A nanobody against an acyl carrier protein

A glutamate on one of the target's helices lay at the centre of the site, met by two nanobody loops at once. The target was the polyketide-8 synthase acyl carrier protein of an Acidobacteriota bacterium, possibly a single domain of it. All structures and outcomes here came from computation, and none was measured.

Target: MTLDEAQVAKIRTLIAEIIEVEEDQIGPQTRFEDLGADSLRAIEIMAQLEKTFGVSIHQDRLAEMTTLQGVCTVMQGSPPEEVKACGVTAS

Starting nanobody: QVQLQESGGGLVQAGGSLRLSCTVSGRTPSTFTLGWFRQAAGKGREFVAAMKWSIDLTYHTDSVKGRFTISKDSAKNTMYLQMNSLKPEDTAVYYCAHSSGRIRQLIRGEYANWGQGTQVTVSS

Backbone model:
Amino acid sequence: MTLDEAQVAKIRTLIAEIIEVEEDQIGPQTRFEDLGADSLRAIEIMAQLEKTFGVSIHQDRLAEMTTLQGVCTVMQGSPPEEVKACGVTAS
Amino acid sequence: QVQLQESGGGLVQAGGSLRLSCTVSGRTPSTFTLGWFRQAAGKGREFVAAMKWSIDLTYHTDSVKGRFTISKDSAKNTMYLQMNSLKPEDTAVYYCAHSSGRIRQLIRGEYANWGQGTQVTVSS
């Protein structure tokens, strides 16, 4: 899918709610496990993203979803070697 | 100050449906977590469903998954609980609750501000 600024903000809020931290603790490369998240929270993040955005996330990609940047890359359907920033396209 | 007004309770036969409403006034609920809890006679209050208003993050307790749906109408500042396939075990006083905290804190009943409750009675 294509992610705009509003959708990235929703993803960040959702992750913050699931792992029980403030949104400003989640930088693009902040590892969720350094904020206290375990593997069950990672699975929950994937499941809630699928539900909230109506998408299917291949379970092979769960290991990439350890940072906000990794989540954005997976959500956009980009391969792991083409890591993308959590950002919006201009205009 | 924030006020919660619950409605929609009543008597219904098993297999029936009800929709509960919780209208939020005083402040818009844009930063709130909101939820439904229930308390059967002689039992403790238990979590039913919760949502984060600003995003479509929702949780339901296992015993109501597939039967109950939490939702909102932002124009009316109202949260709903659609209850389908009702069972006698669903009989309880249902409470609306809100919190400025995180949704998982509300689910645990932490920092919750409670409404007055509405009775739901499911006859067999």

Numbering runs sequentially along each chain, without an antibody scheme. The central glutamate was the target's Glu17. The binder's CDR2 lay across the helical surface from Lys10 to Ile18 and from Glu44 to Lys51, while CDR3 reached the acidic loop of Glu20, Val21 and Glu22. Mutations below are the binder's, and the partners they touched are the target's.

The first candidate was Ile55Asp/Thr58Gln in CDR2. Ile55 had rested against Lys10, Thr13 and Leu14, and Thr58 had hydrogen-bonded to Gln48 and Lys51. It ranked far lower than the starting sequence, which remained the working design. No reliable pose emerged. A carboxylate probably suited the nonpolar patch poorly, though either mutation could have been responsible.

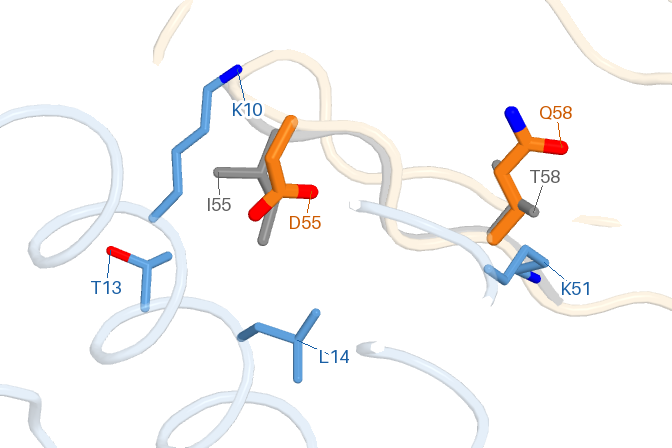
Ile55Asp/Thr58Gln laid onto the earlier pose, with old side chains gray, new ones orange and the target's Lys10, Thr13, Leu14 and Lys51 blue. Throughout, dashed lines are the polar contacts of just the one model drawn; the text follows the consensus of the predictions, so the two can differ.

Arg108Tyr replaced a CDR3 arginine that formed a salt bridge with Glu20. The candidate ranked lower, and its placement was uncertain. Tyrosine has no positive charge to offer the carboxylate, a likely cause.

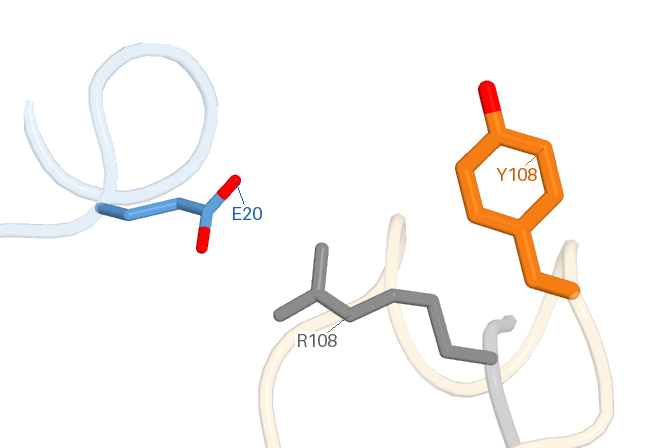
Arg108Tyr beside the target's Glu20.

Leu57Ile rearranged a side chain lying against Leu14, Glu17 and Gln48. Its rank was far lower, with no dependable model of the complex. Isoleucine branches next to the backbone, and that shape may have fitted badly despite its similar hydrophobicity.

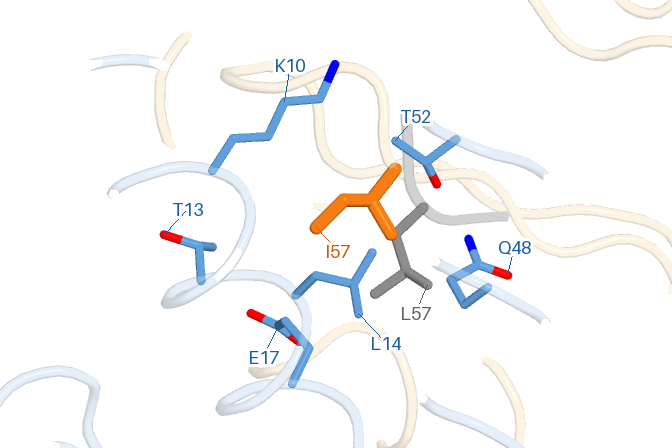
Leu57Ile with the target's Leu14, Glu17 and Gln48.

Arg102His altered a CDR3 residue that touched Glu17, Glu20 and Val21, hydrogen-bonded to the Val21 backbone and paired with Glu22. This candidate ranked higher and became the working design. Histidine kept everything except the Glu22 salt bridge, while the binder's Arg104 gained a hydrogen bond to the Ile18 backbone and contact with Arg41. The compact ring may have let CDR3 settle better.

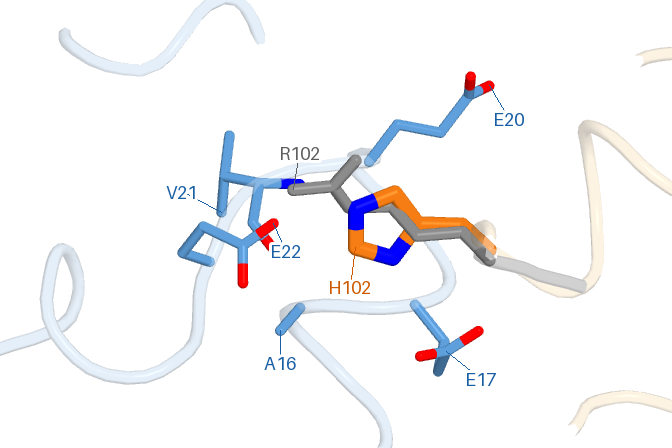
Arg102His with the target's Glu17, Glu20, Val21 and Glu22.

Thr58Ala/Gln105Phe changed both loops. Thr58 had bonded to Lys51 through backbone and side chain, whereas Gln105 only grazed Glu20. The pair ranked far lower and could not be placed reliably. Losing the threonine hydroxyl and putting an aromatic ring near an acid were both plausible causes.

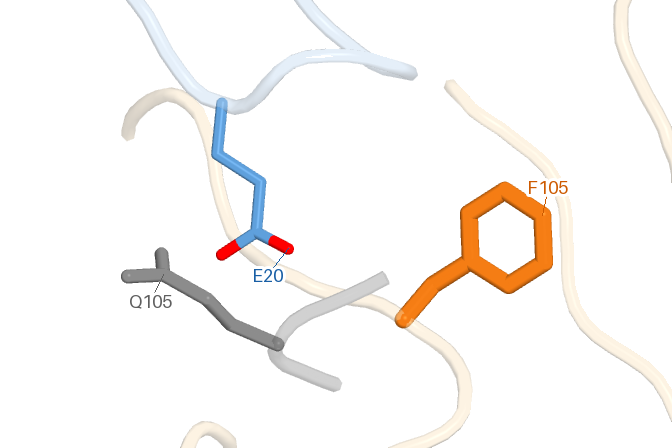
Gln105Phe laid onto the earlier pose near the target's Glu20.

Ile55Trp/Leu57Tyr put aromatic rings at the two aliphatic positions flanking Leu14. A far lower rank followed, without a trustworthy pose. One or both rings may have been too bulky for CDR2 to lie close to the helices.

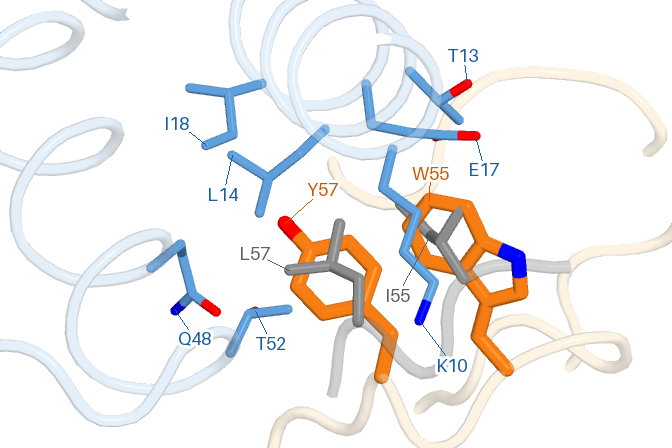
Ile55Trp/Leu57Tyr with the target's Lys10, Thr13, Leu14, Glu17 and Gln48.

In Ser54His/Tyr59Asn, the serine had only brushed Thr13, but the tyrosine had hydrogen-bonded to Glu44 and lain against Glu44 and Gln48. The candidate ranked far lower, and its position on the target was unresolved. Asparagine probably lacked tyrosine's reach and broad face, although the histidine might also have interfered.

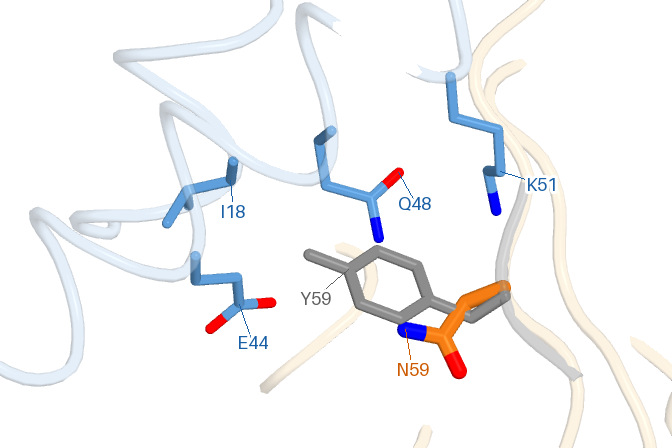
Tyr59Asn laid onto the earlier pose, with the target's Ile18, Glu44, Gln48 and Lys51.

Arg104Lys changed a residue that bridged Glu20 and Glu44, touched Ile18 and bonded to its backbone, and pressed against the like-charged Arg41. It ranked higher and was carried forward alongside His102. Lysine kept the Glu44 salt bridge and touched Glu20, remaining near Arg41 without lying against it. Since contacts were lost, the gain may have come from relieving crowding between the two arginines.

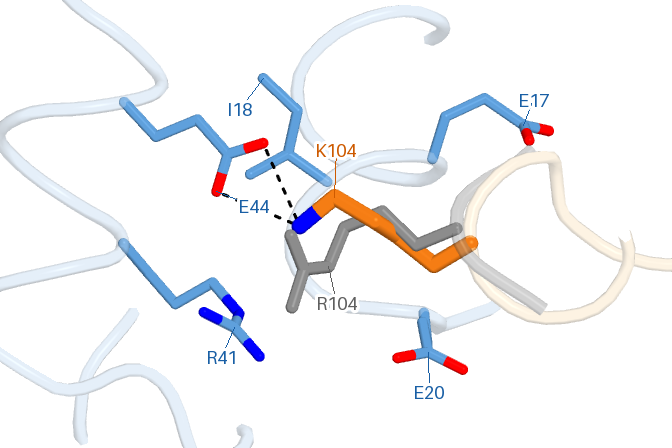
Arg104Lys among the target's Ile18, Glu20, Arg41 and Glu44.

Arg108Gln put a neutral amide in place of the charge paired with Glu20. The result ranked far lower. Glutamine made no lasting contact with the target, and a new hydrogen bond from the binder's Lys104 to the Ile18 backbone evidently did not compensate. Polarity alone seemed insufficient here.

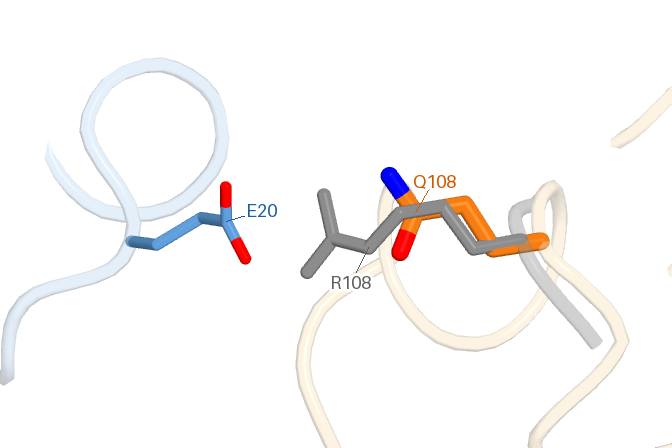
Arg108Gln near the target's Glu20.

Leu57Val shortened the side chain spanning Leu14, Glu17 and Gln48. It ranked far lower. Valine touched only Leu14, and the binder's Asp56 lost a backbone hydrogen bond to Thr52. Together with the isoleucine result, this suggested that the position needed reach and tolerated branching beside the backbone poorly.

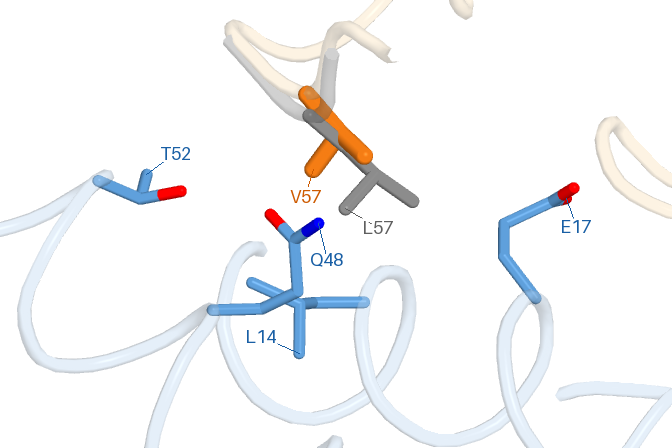
Leu57Val with the target's Leu14, Glu17, Gln48 and Thr52.

Ile103Tyr/Arg108Lys changed a residue whose backbone bonded to Glu17, along with the partner of Glu20. This combination ranked far lower and yielded no credible pose. The ring might have displaced the backbone, or lysine might have fallen short of Glu20, but the effects could not be separated.

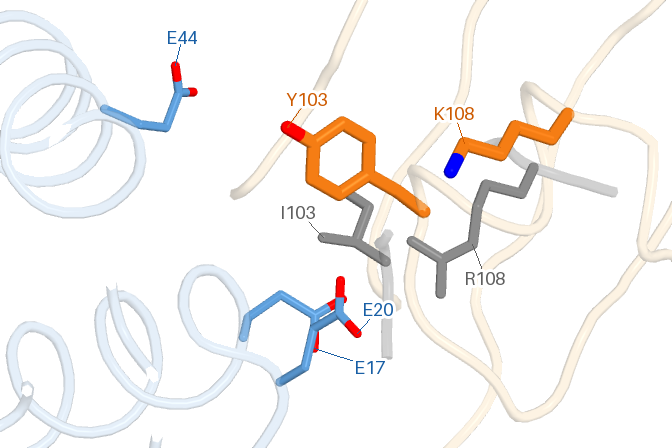
Ile103Tyr/Arg108Lys with the target's Glu17, Glu20 and Glu44.

Leu57Met/Gly101Lys altered the leucine against Leu14, Glu17 and Gln48 and a glycine that scarcely met Glu17. The pair ranked higher, and both mutations entered the working design. Methionine kept leucine's partners and added Ile18, while Lys101 stayed peripheral. The binder's Thr58 regained a backbone bond to Gln48 and Lys104 touched Ile18, though hydrogen bonds from Asp56 to Thr52 and His102 to Glu17 disappeared. A flexible, unbranched chain plausibly filled the space between the helices better, but the mutations had arrived together.

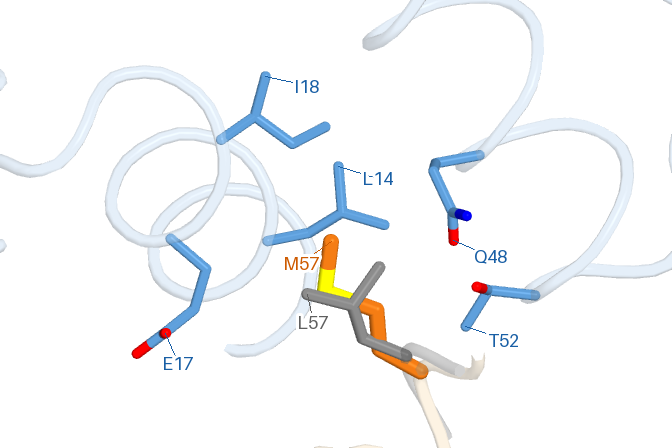
Leu57Met with the target's Leu14, Glu17, Ile18, Gln48 and Thr52.

Ser54Arg/Arg108Leu added an arginine where serine skimmed Thr13 and removed the one paired with Glu20. Its rank fell far lower, and the pose was unreliable. The missing salt bridge was a likely contributor, and the new charge near the target's Lys10 may have been another.

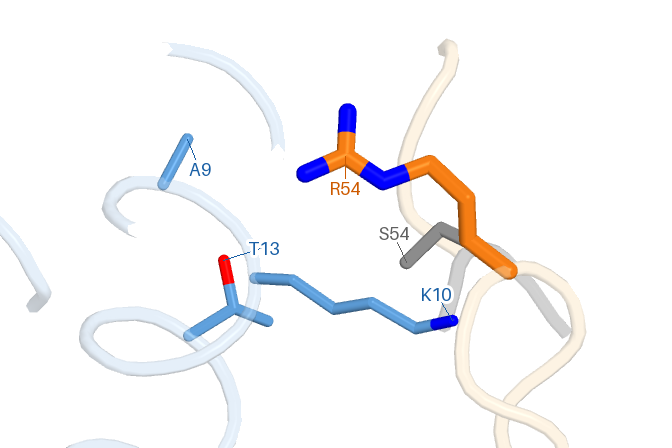
Ser54Arg near the target's Ala9, Lys10 and Thr13.

Lys101Ala trimmed a side chain in only glancing contact with Glu17. The rank was essentially unchanged, and Lys101 stayed. Alanine was equally marginal to the interface. The lysine side chain therefore seemed dispensable, pointing to Met57 as the likelier source of the earlier gain.

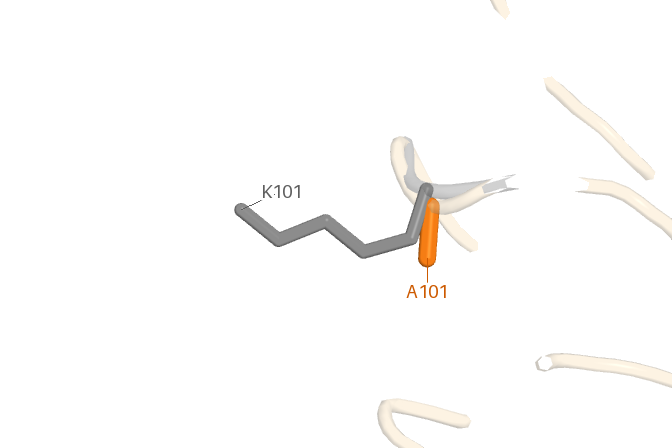
Lys101Ala, with no target residue close enough to be drawn.

Arg108Gly removed the side chain that reached Glu20. The candidate ranked lower. Glycine found no stable partner, and the binder's Tyr59 and Lys104 lost their packing against Glu44 and Ile18, respectively. The salt bridge may thus have helped seat neighbouring parts of the interface.

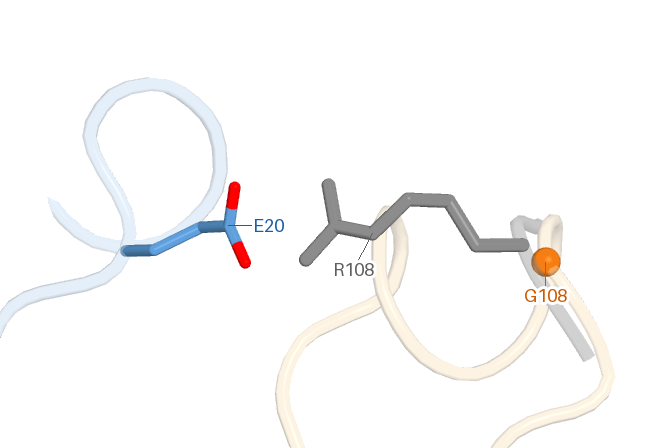
Arg108Gly near the target's Glu20.

Lys52Arg/Ile55Val made conservative changes to the lysine paired with Glu17 and the isoleucine against Lys10, Thr13 and Leu14. They ranked far lower. Arginine kept the salt bridge and added Thr13, but valine no longer reached Leu14, and the binder's Lys104 lost Ile18. Reduced hydrophobic contact was a reasonable explanation, though the larger arginine could have shared the blame.

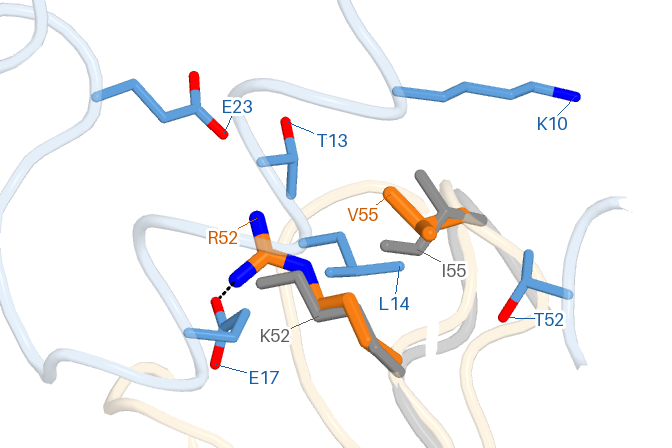
Lys52Arg/Ile55Val with the target's Lys10, Thr13, Leu14 and Glu17.

Lys104Leu removed a charge that paired with Glu44 and sat near Arg41, on a side chain touching Ile18 and Glu20. It ranked about level with the working design, so lysine was retained. Leucine contacted only Ile18, and the binder's Arg108 now lay near Arg41. Losing an attraction and a repulsion together may have roughly cancelled out.

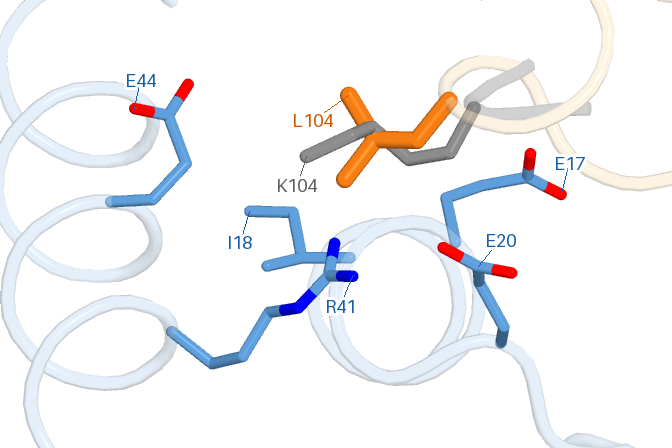
Lys104Leu among the target's Ile18, Glu20, Arg41 and Glu44.

Thr33Asn/Arg108Lys changed a CDR1 residue that hardly touched Glu17 and the arginine bridging to Glu20. The candidate ranked lower. Asparagine remained peripheral, and lysine held no consistent contact despite its charge. The binder's Lys52 gained Thr13, but Tyr59 and Lys104 lost their packing against Glu44 and Ile18, as with Arg108Gly. This hinted that arginine's length mattered too, although the lysine was never tested alone.

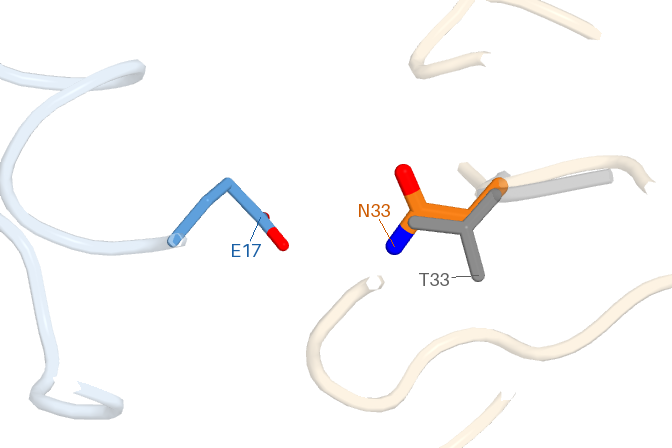
Thr33Asn near the target's Glu17.

The best design was Leu57Met/Gly101Lys/Arg102His/Arg104Lys. It ranked far higher than the start, and its interface was predicted with confidence.

Final nanobody: QVQLQESGGGLVQAGGSLRLSCTVSGRTPSTFTLGWFRQAAGKGREFVAAMKWSIDMTYHTDSVKGRFTISKDSAKNTMYLQMNSLKPEDTAVYYCAHSSKHIKQLIRGEYANWGQGTQVTVSS

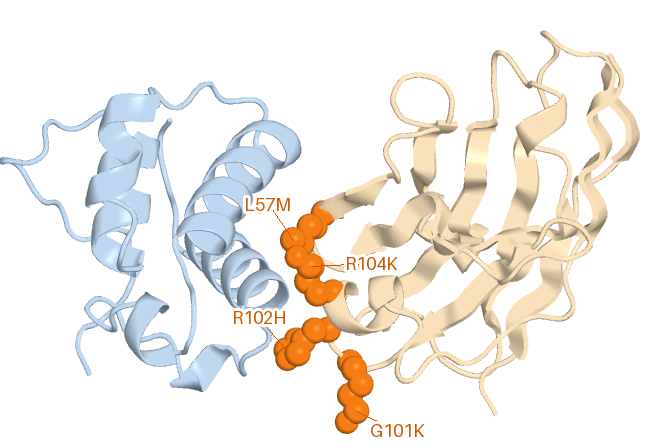
The final complex, with the target pale blue, the binder pale orange and the mutated side chains as orange spheres.

The predictions favored a binder that surrounded the target's Glu17 with a salt bridge from Lys52 and a backbone hydrogen bond from Ile103, and covered Leu14 and Ile18 with aliphatic side chains. Ile55 and a long, flexible Met57 served that patch best. Thr58 and Tyr59 supplied hydrogen bonds to Gln48, Lys51 and Glu44, although these two residues, like those at 52, 55 and 103, were only ever changed in pairs.

In CDR3, the predictions favored arginine at 108 for Glu20, a compact histidine at 102 against the acidic loop, and lysine or leucine at 104 near Arg41. Position 101 accepted lysine or alanine. They argued against replacing Arg108, branching close to the backbone at 57, placing large rings at 55 and 57 together, and assuming that more arginine would always suit an acidic surface.